# Designing a minibinder against a fungal VOC domain

The binder covers a largely hydrophobic surface on a VOC domain-containing protein from leotiomyceta. It spans strands lined with aromatic and aliphatic side chains, a helix bearing phenylalanines and acidic residues, and neighboring loops.

Target sequence: MTGSNNAPRINLVRIAHVFYSHQDITKAHEFLLDFGFQEVKRVGKDIYYRGTSSQPFVYCARHGKKDVFGGAAFVVESEADLVAAQELPGATEIYNLNHAPGGGRCVTFHDPVDGFPFHLVYGQTPYADEKAFPQLDFNFPTEKHRPGNETQRLQKGK

The 83-residue starting binder: EERRRFDADDADDADGRRFSRRRRRKLEKYLKIMRAAGMISSEQQAERLLARREALGGAFLRLIVNFVQSVDRIAEIYGLRLQ

Predicted structure:
């Protein structure tokens, strides 16, 4: 019946990312880009952004009905820490982050007082490895060095 | 209408001066935490946030506070600390 040291030790290495719902997702997107984040993926109502580190993403913005904090995620030191985290009150079983950049595995639990979600993650692929590998100059939109000659390239629909 | 406040009036009055200075210190504290979390890694990003502090509005400040509070609360409630 002792205090918080009853569970096995879980070591947090760093903060991984945060989740937020935004009522005005367009304004949020514009602000996050202006702040210096880079969009890396969109899935349904979610937009994932990376910062300047190798974290596969640092911010997920979801279009929702109001501005709500969706919790912070923390990287743990090992898979064993995730296994131990399942013993926390109300924790989920380990699950895969199938749609998020970098993938990885996660356990989620909540602050029992105010319901804040907490996420512990392990096994995310660093940004450089998320895609098979970058294509050389075949980046899409306008990053090819081709002169952006839209007329020259006329969509095949000639 | 007037929007005489912003530039010359970091020191609106004694309270206004103190209020602006307090707001700046809170933002700098949050920037330290964000940098430690690896969410920003350049002085340029920190400068942009500080330069735009008035335009950030209360909603963004609340997002920063909620994020910062998560580190404290996971430690308070579950004893889990960043190493």
């Amino acid at each position: 019946m002792t205090g918080s040291n009853n569970a096995p030790r879980i070591n947090l290495v760093r903060i991984a990312h945060v989740f937020y719902s935004h009522q005005d997702i367009t304004k949020a997107h514009e602000f996050l880009l202006d702040f210096g984040f880079q969009e890396v993926k969109r899935v349904g109502k979610d937009i994932y952004y990376r910062g300047t580190s190798s974290q596969p993403f640092v911010y997920c913005a979801r279009h929702g009905k109001k501005d709500v904090f969706g919790g912070a995620a923390f990287v743990v030191e090992s898979e064993a820490d995730l296994v131990a985290a399942q013993e926390l009150p109300g924790a989920t079983e380990i699950y895969n982050l199938n749609h998020a950049p970098g993938g990885g595995r996660c356990v989620t639990f909540h602050d029992p007082v105010d319901g804040f979600p907490f996420h512990l993650v392990y096994g995310q692929t660093p940004y450089a490895d998320e895609k098979a590998f970058p294509q050389l100059d075949f980046n899409f939109p306008t990053e090819k060095h081709r002169p952006g000659n839209e007329t020259q390239r006329l969509q095949k629909g000639k | 209408e007037e929007r005489r406040r912003f530039d010359a009036d970091d020191a609106d009055d004694a309270d206004g001066r103190r209020f602006s200075r307090r707001r700046r210190r809170k933002l700098e504290k949050y920037l330290k935490i964000m940098r430690a979390a690896g969410m920003i890694s350049s002085e340029q990003q920190a400068e942009r946030l500080l330069a735009r502090r008035e335009a950030l509005g209360g909603a963004f400040l609340r997002l920063i506070v909620n994020f910062v509070q998560s580190v404290d609360r996971i430690a308070e409630i579950y004893g889990l600390r960043l190493q």

All structures and binding effects here come from computation rather than measurement. Each trial mutates the best design so far, and its mutations carry forward only where stated.

Trial 1. L49A with L63I scores above the starting design, and both are kept. On the binder's second helix, L49 touches the target's F35, whereas alanine meets F31, D34 and F35, perhaps because a smaller side chain lets the helix settle closer. On the third helix, I63 loses a backbone hydrogen bond to target Y20 but packs against both Y20 and Y59.

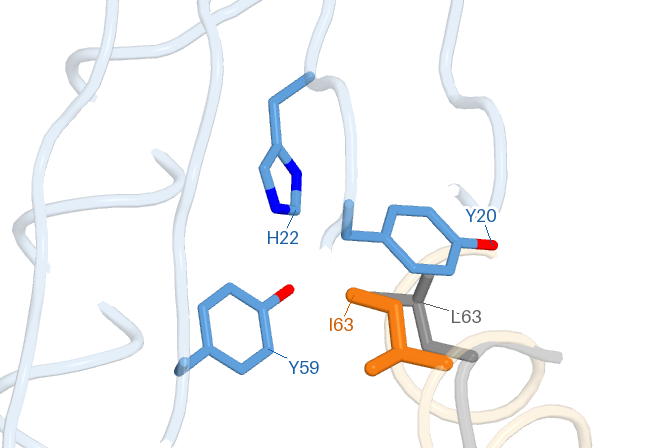
L63I beside target Y20, H22 and Y59, with the old side chain gray, the new one orange and target residues blue. Here and below, any dashes link polar atoms that lie close in one sampled model; only those that persist from model to model count as bonds in the text.

Trial 2. V71L and I77V, both on the third helix, are predicted to strengthen binding and carry forward. The longer leucine keeps target F74 and also reaches I15, plausibly filling spare hydrophobic space. Valine rests against target D111, which isoleucine only grazes, and binder Y78 gains a hydrogen bond to that aspartate's backbone.

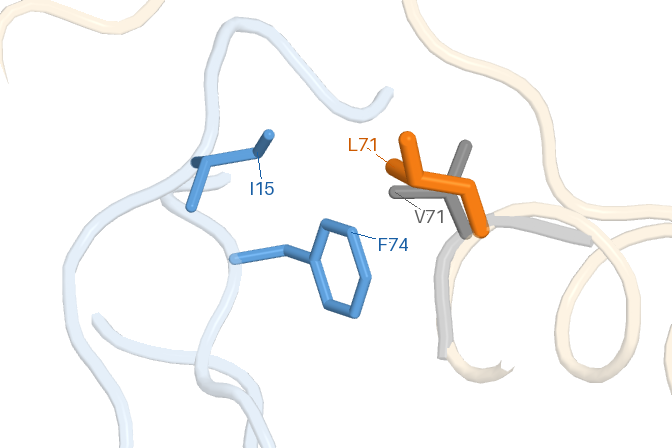
V71L with target I15 and F74.

Trial 3. N66Q plus I74L scores far below the best design so far. Glutamine stays against target F69 but loses asparagine's hydrogen bond to Y20. Binder L74 adds target F109 to its contacts with L12, F74 and F118, so touching more residues need not mean fitting better.

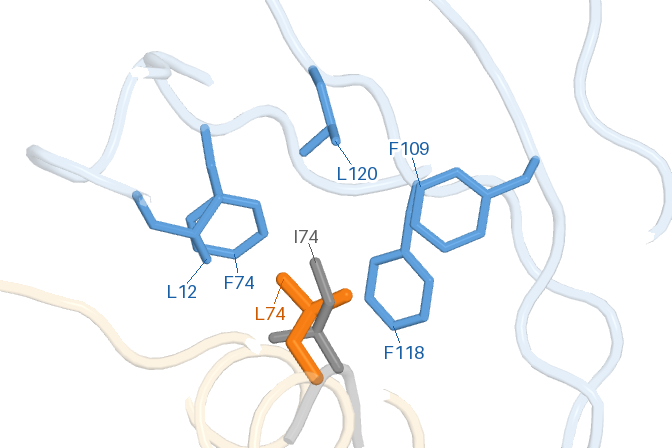
I74L among target L12, F74, F109, F118 and L120.

Trial 4. Together, R53Y and L80F are predicted to weaken binding. On the second helix, R53 forms salt bridges with target E30 and D34; uncharged tyrosine loses both and lies against K27 and F31. In the binder's tail, F80 keeps target I10 and L12 and adds L88 and F109, leaving the lost charge as the likelier cost.

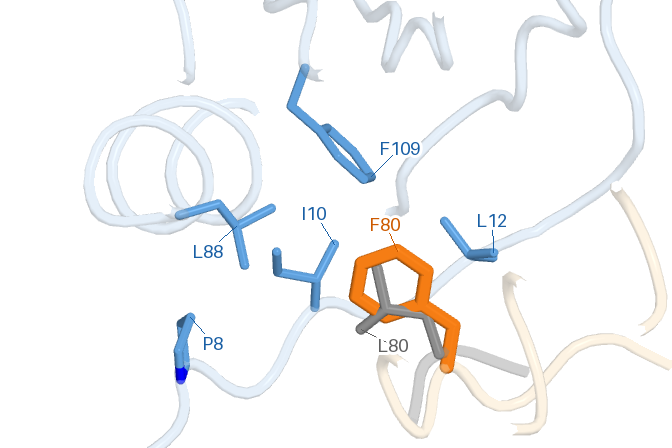
L80F near target I10, L12, L88 and F109.

Trial 5. With A37V and I74M, the binder scores far below the best design so far. On the first helix, valine meets target I15 just as alanine does. Methionine, like leucine earlier, adds target F109. Isoleucine's branched shape may suit this pocket better than either, although neither replacement is tested alone.

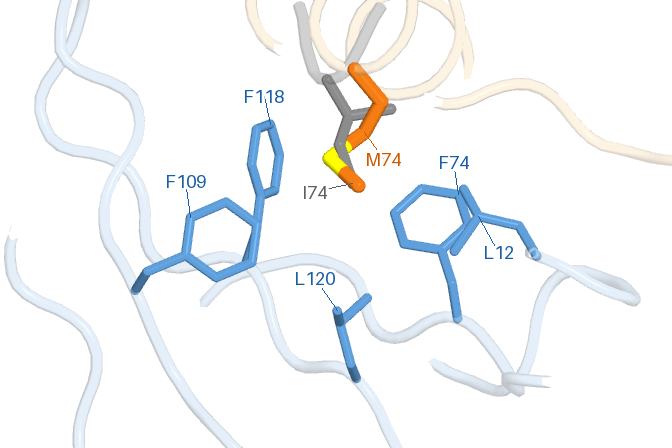
I74M among target L12, F74, F109, F118 and L120.

Trial 6. A49I with R73F is predicted to weaken binding greatly. The variant cannot be placed reliably, so its contacts are unknown. Phenylalanine cannot reproduce arginine's salt bridges to target D111 and D114, and isoleucine might crowd the target helix where alanine fits.

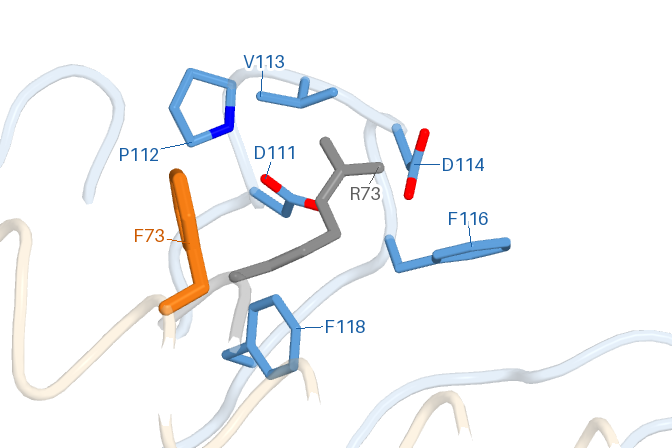
R73F beside target D111, D114, F116 and F118.

Trial 7. Pairing L71Y with R73F scores far below the best design so far. Tyrosine keeps leucine's contacts with target I15 and F74, but F73 finds no lasting partner, giving up both salt bridges and the packing against target F116 and F118. Binder Y78 also loses its hydrogen bonds to the target backbone, suggesting a looser hold around the acidic loop.

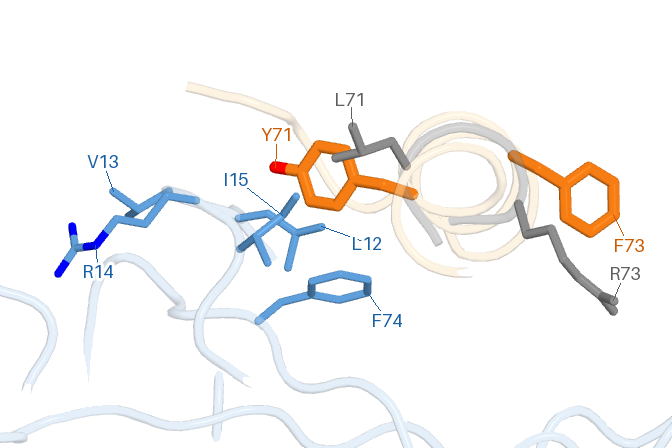
R73F and L71Y with target L12, I15 and F74, the old binder overlaid on the new pose.

Trial 8. V77H and L82V sharply weaken predicted binding. Histidine touches target P112 in place of D111. In the tail, L82 lies across target L12, R14 and I15, while valine only brushes L12 and seems too short for the site. Farther away, binder R53 loses its salt bridge to target D34.

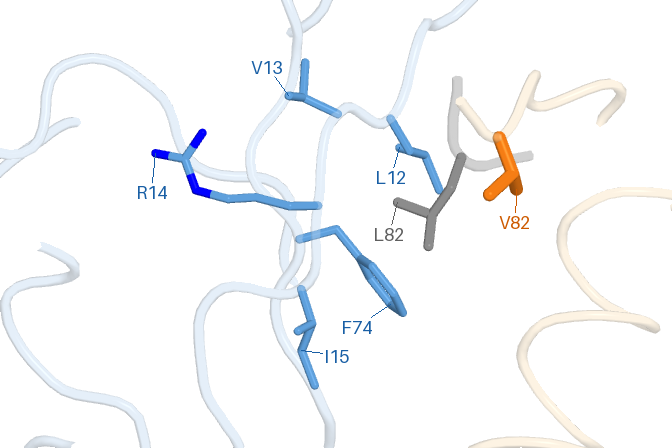
L82V beside target L12, R14 and I15.

Trial 9. The variant carrying I40K and F67L scores far below the best design so far. Its position on the target is uncertain, leaving only the old contacts to reason from. Binder I40, in a loop, covers target F35 and F37, and binder F67 covers target I15 and V18. A charge at the first hydrophobic patch or a smaller side chain at the second could be responsible.

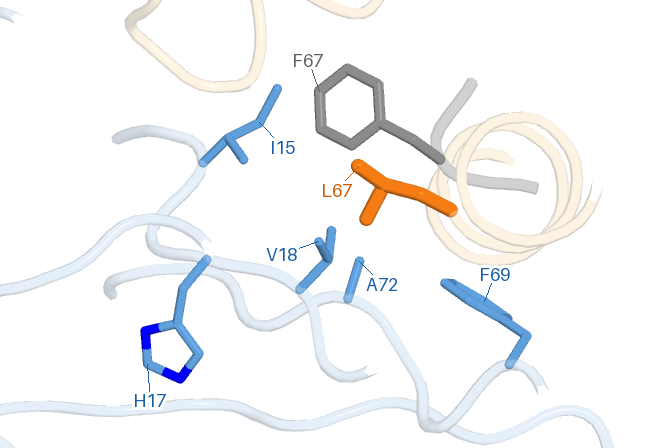
F67L near target I15, V18 and A72, the variant overlaid on the earlier design's pose.

Trial 10. L31M with I64F is expected to weaken binding considerably. Both original side chains touch target F35. Methionine lets go, while phenylalanine keeps F35 and adds target F31. The larger ring may disturb the packing there, but these modest contact changes do not explain so large a drop.

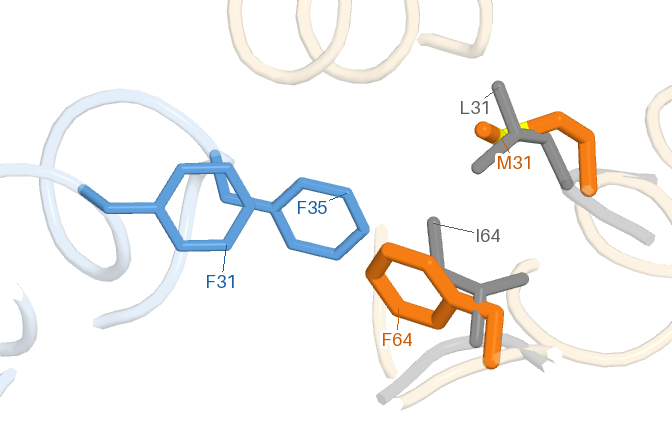
I64F and L31M around target F31 and F35.

Trial 11. L71W and R81S together score far below the best design so far. Tryptophan keeps target F74 but trades I15 for L12, and serine gives up only a marginal contact with L12. Taken with the earlier tyrosine, this suggests that large rings fit poorly at binder position 71.

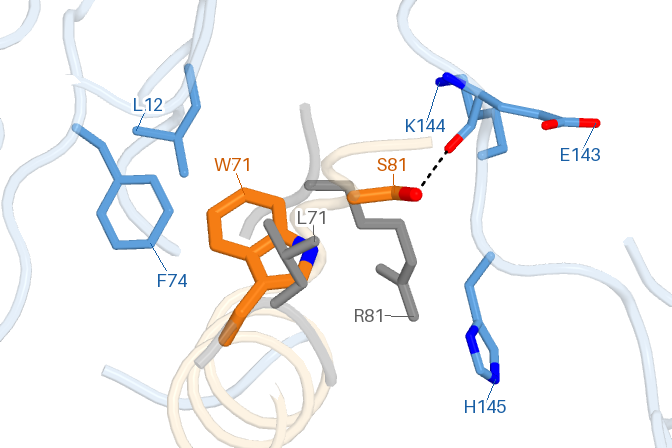
L71W and R81S with target L12, F74 and E143 to H145, the old binder overlaid on the new pose.

Trial 12. L50I with L56E scores above the best design so far, and both are adopted. On the second helix, isoleucine retains leucine's contacts with target F31 and F35. Binder loop position 56 has no consistent partner before or after. The contacts leave the gain unexplained, though glutamate may suit a solvent-facing spot better than leucine.

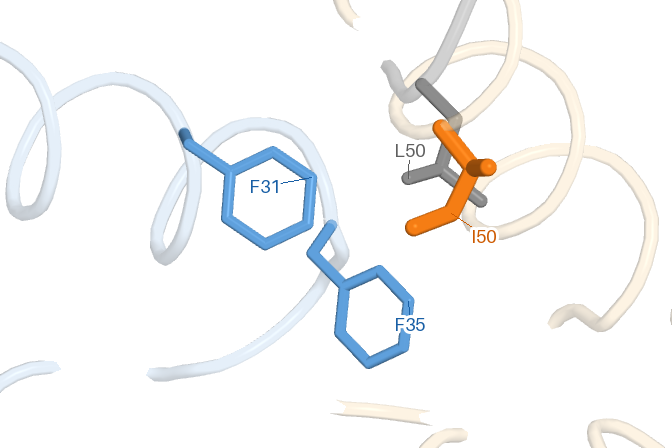
L50I against target F31 and F35.

Trial 13. Combining R53Y and Q83N is predicted to weaken binding. Tyrosine replaces the salt bridge to target D34 with a hydrogen bond, again suggesting that positive charge matters here. At the binder's end, asparagine loses the backbone pairing that Q83 makes with target L12, so either mutation could contribute.

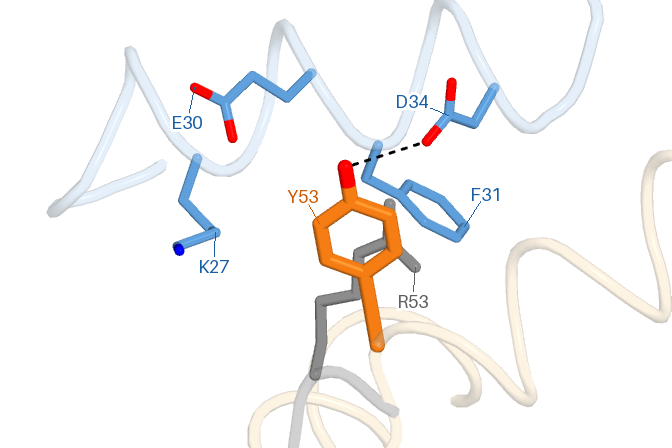
R53Y with target K27, E30, F31 and D34.

Trial 14. D10E and L80F score about level with the best design so far and are not kept. Binder position 10 makes no persistent contact either way. F80 adds target L88 to leucine's I10 and L12 without evident benefit. This apparent tolerance points to R53Y as the problem in trial 4.

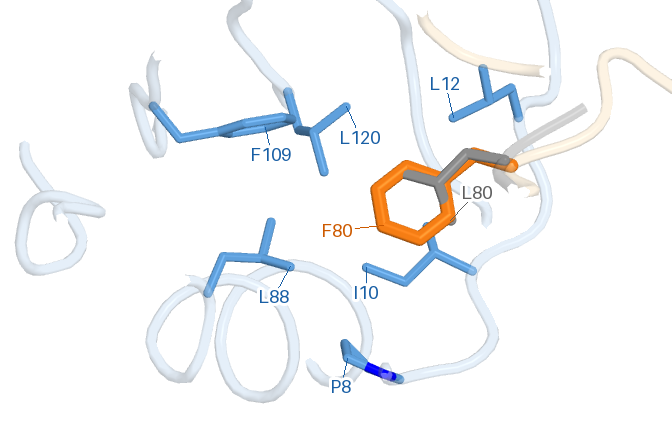
L80F among target I10, L12, L88, F109 and L120.

Trial 15. A59G plus R73Q scores far below the best design so far. Glutamine hydrogen-bonds to target D114 and touches D111 and V113, but lacks arginine's salt bridges and its packing against F116 and F118. Polarity alone appears insufficient. Glycine loses only a faint contact with target D67, though it could also destabilize the third helix.

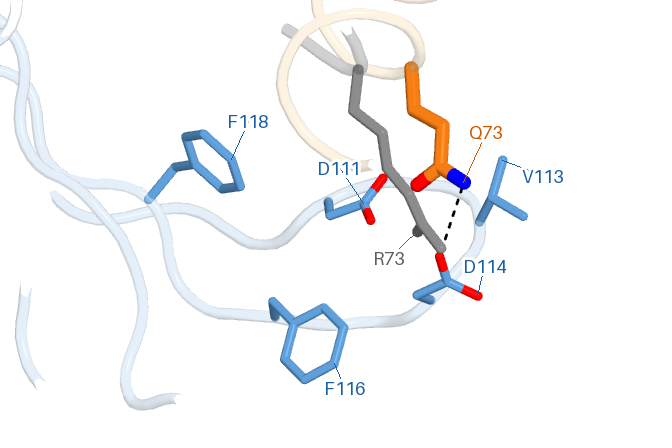
R73Q beside target D111, V113, D114, F116 and F118.

Trial 16. M34W and M39L are predicted to strengthen binding, and both are retained. On the first helix, tryptophan takes over methionine's contact with target F35, offering a broader aromatic face. In the following loop, leucine keeps target V58 and adds I15. Better hydrophobic packing may outweigh the loss of binder G38's hydrogen bonds to target T52.

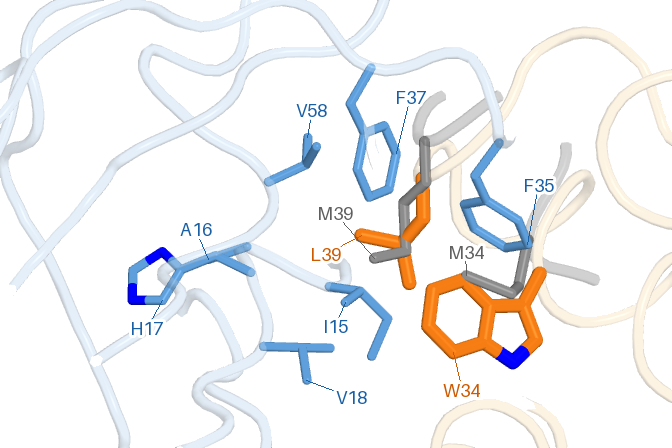
M39L and M34W near target I15, F35 and V58.

The design from trial 16 is the best overall, scoring far above the start with a confidently predicted interface. It carries M34W, M39L, L49A, L50I, L56E, L63I, V71L and I77V.

Final sequence: EERRRFDADDADDADGRRFSRRRRRKLEKYLKIWRAAGLISSEQQAERAIARREAEGGAFLRIIVNFVQSLDRIAEVYGLRLQ

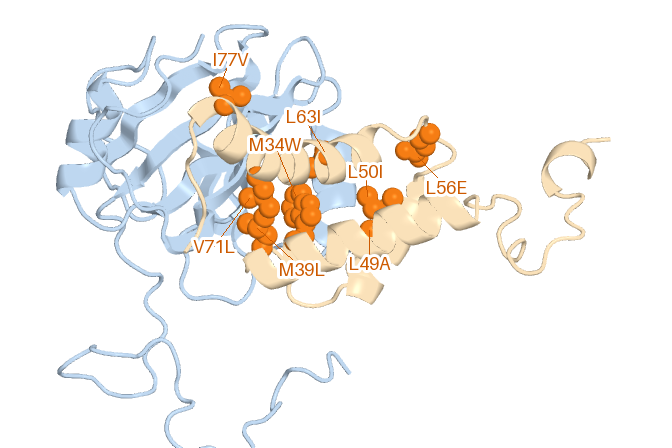
The final complex, with the target pale blue, the binder pale orange and side chains that differ from the start as orange spheres.

Because the mutations come in pairs, each position's preference is an inference. The predictions favor enclosing target F31 and F35 with hydrophobic binder residues: L31, W34, I40, I50, F60, I64 and a small A49. Across the target's strands and adjoining loops, they favor binder L39, I63, F67, L71, I74 and L82, with hydrogen bonds from N66, Y78 and the backbone of Q83. Binder position 80 appears to accept leucine or phenylalanine.

At the acidic patches, the predictions favor arginine: binder R53 facing target D34, and binder R73 facing target D111 and D114. They argue against removing those charges, adding charge at binder position 40, placing large rings at 64 or 71, reshaping I74, or shrinking 67 or 82.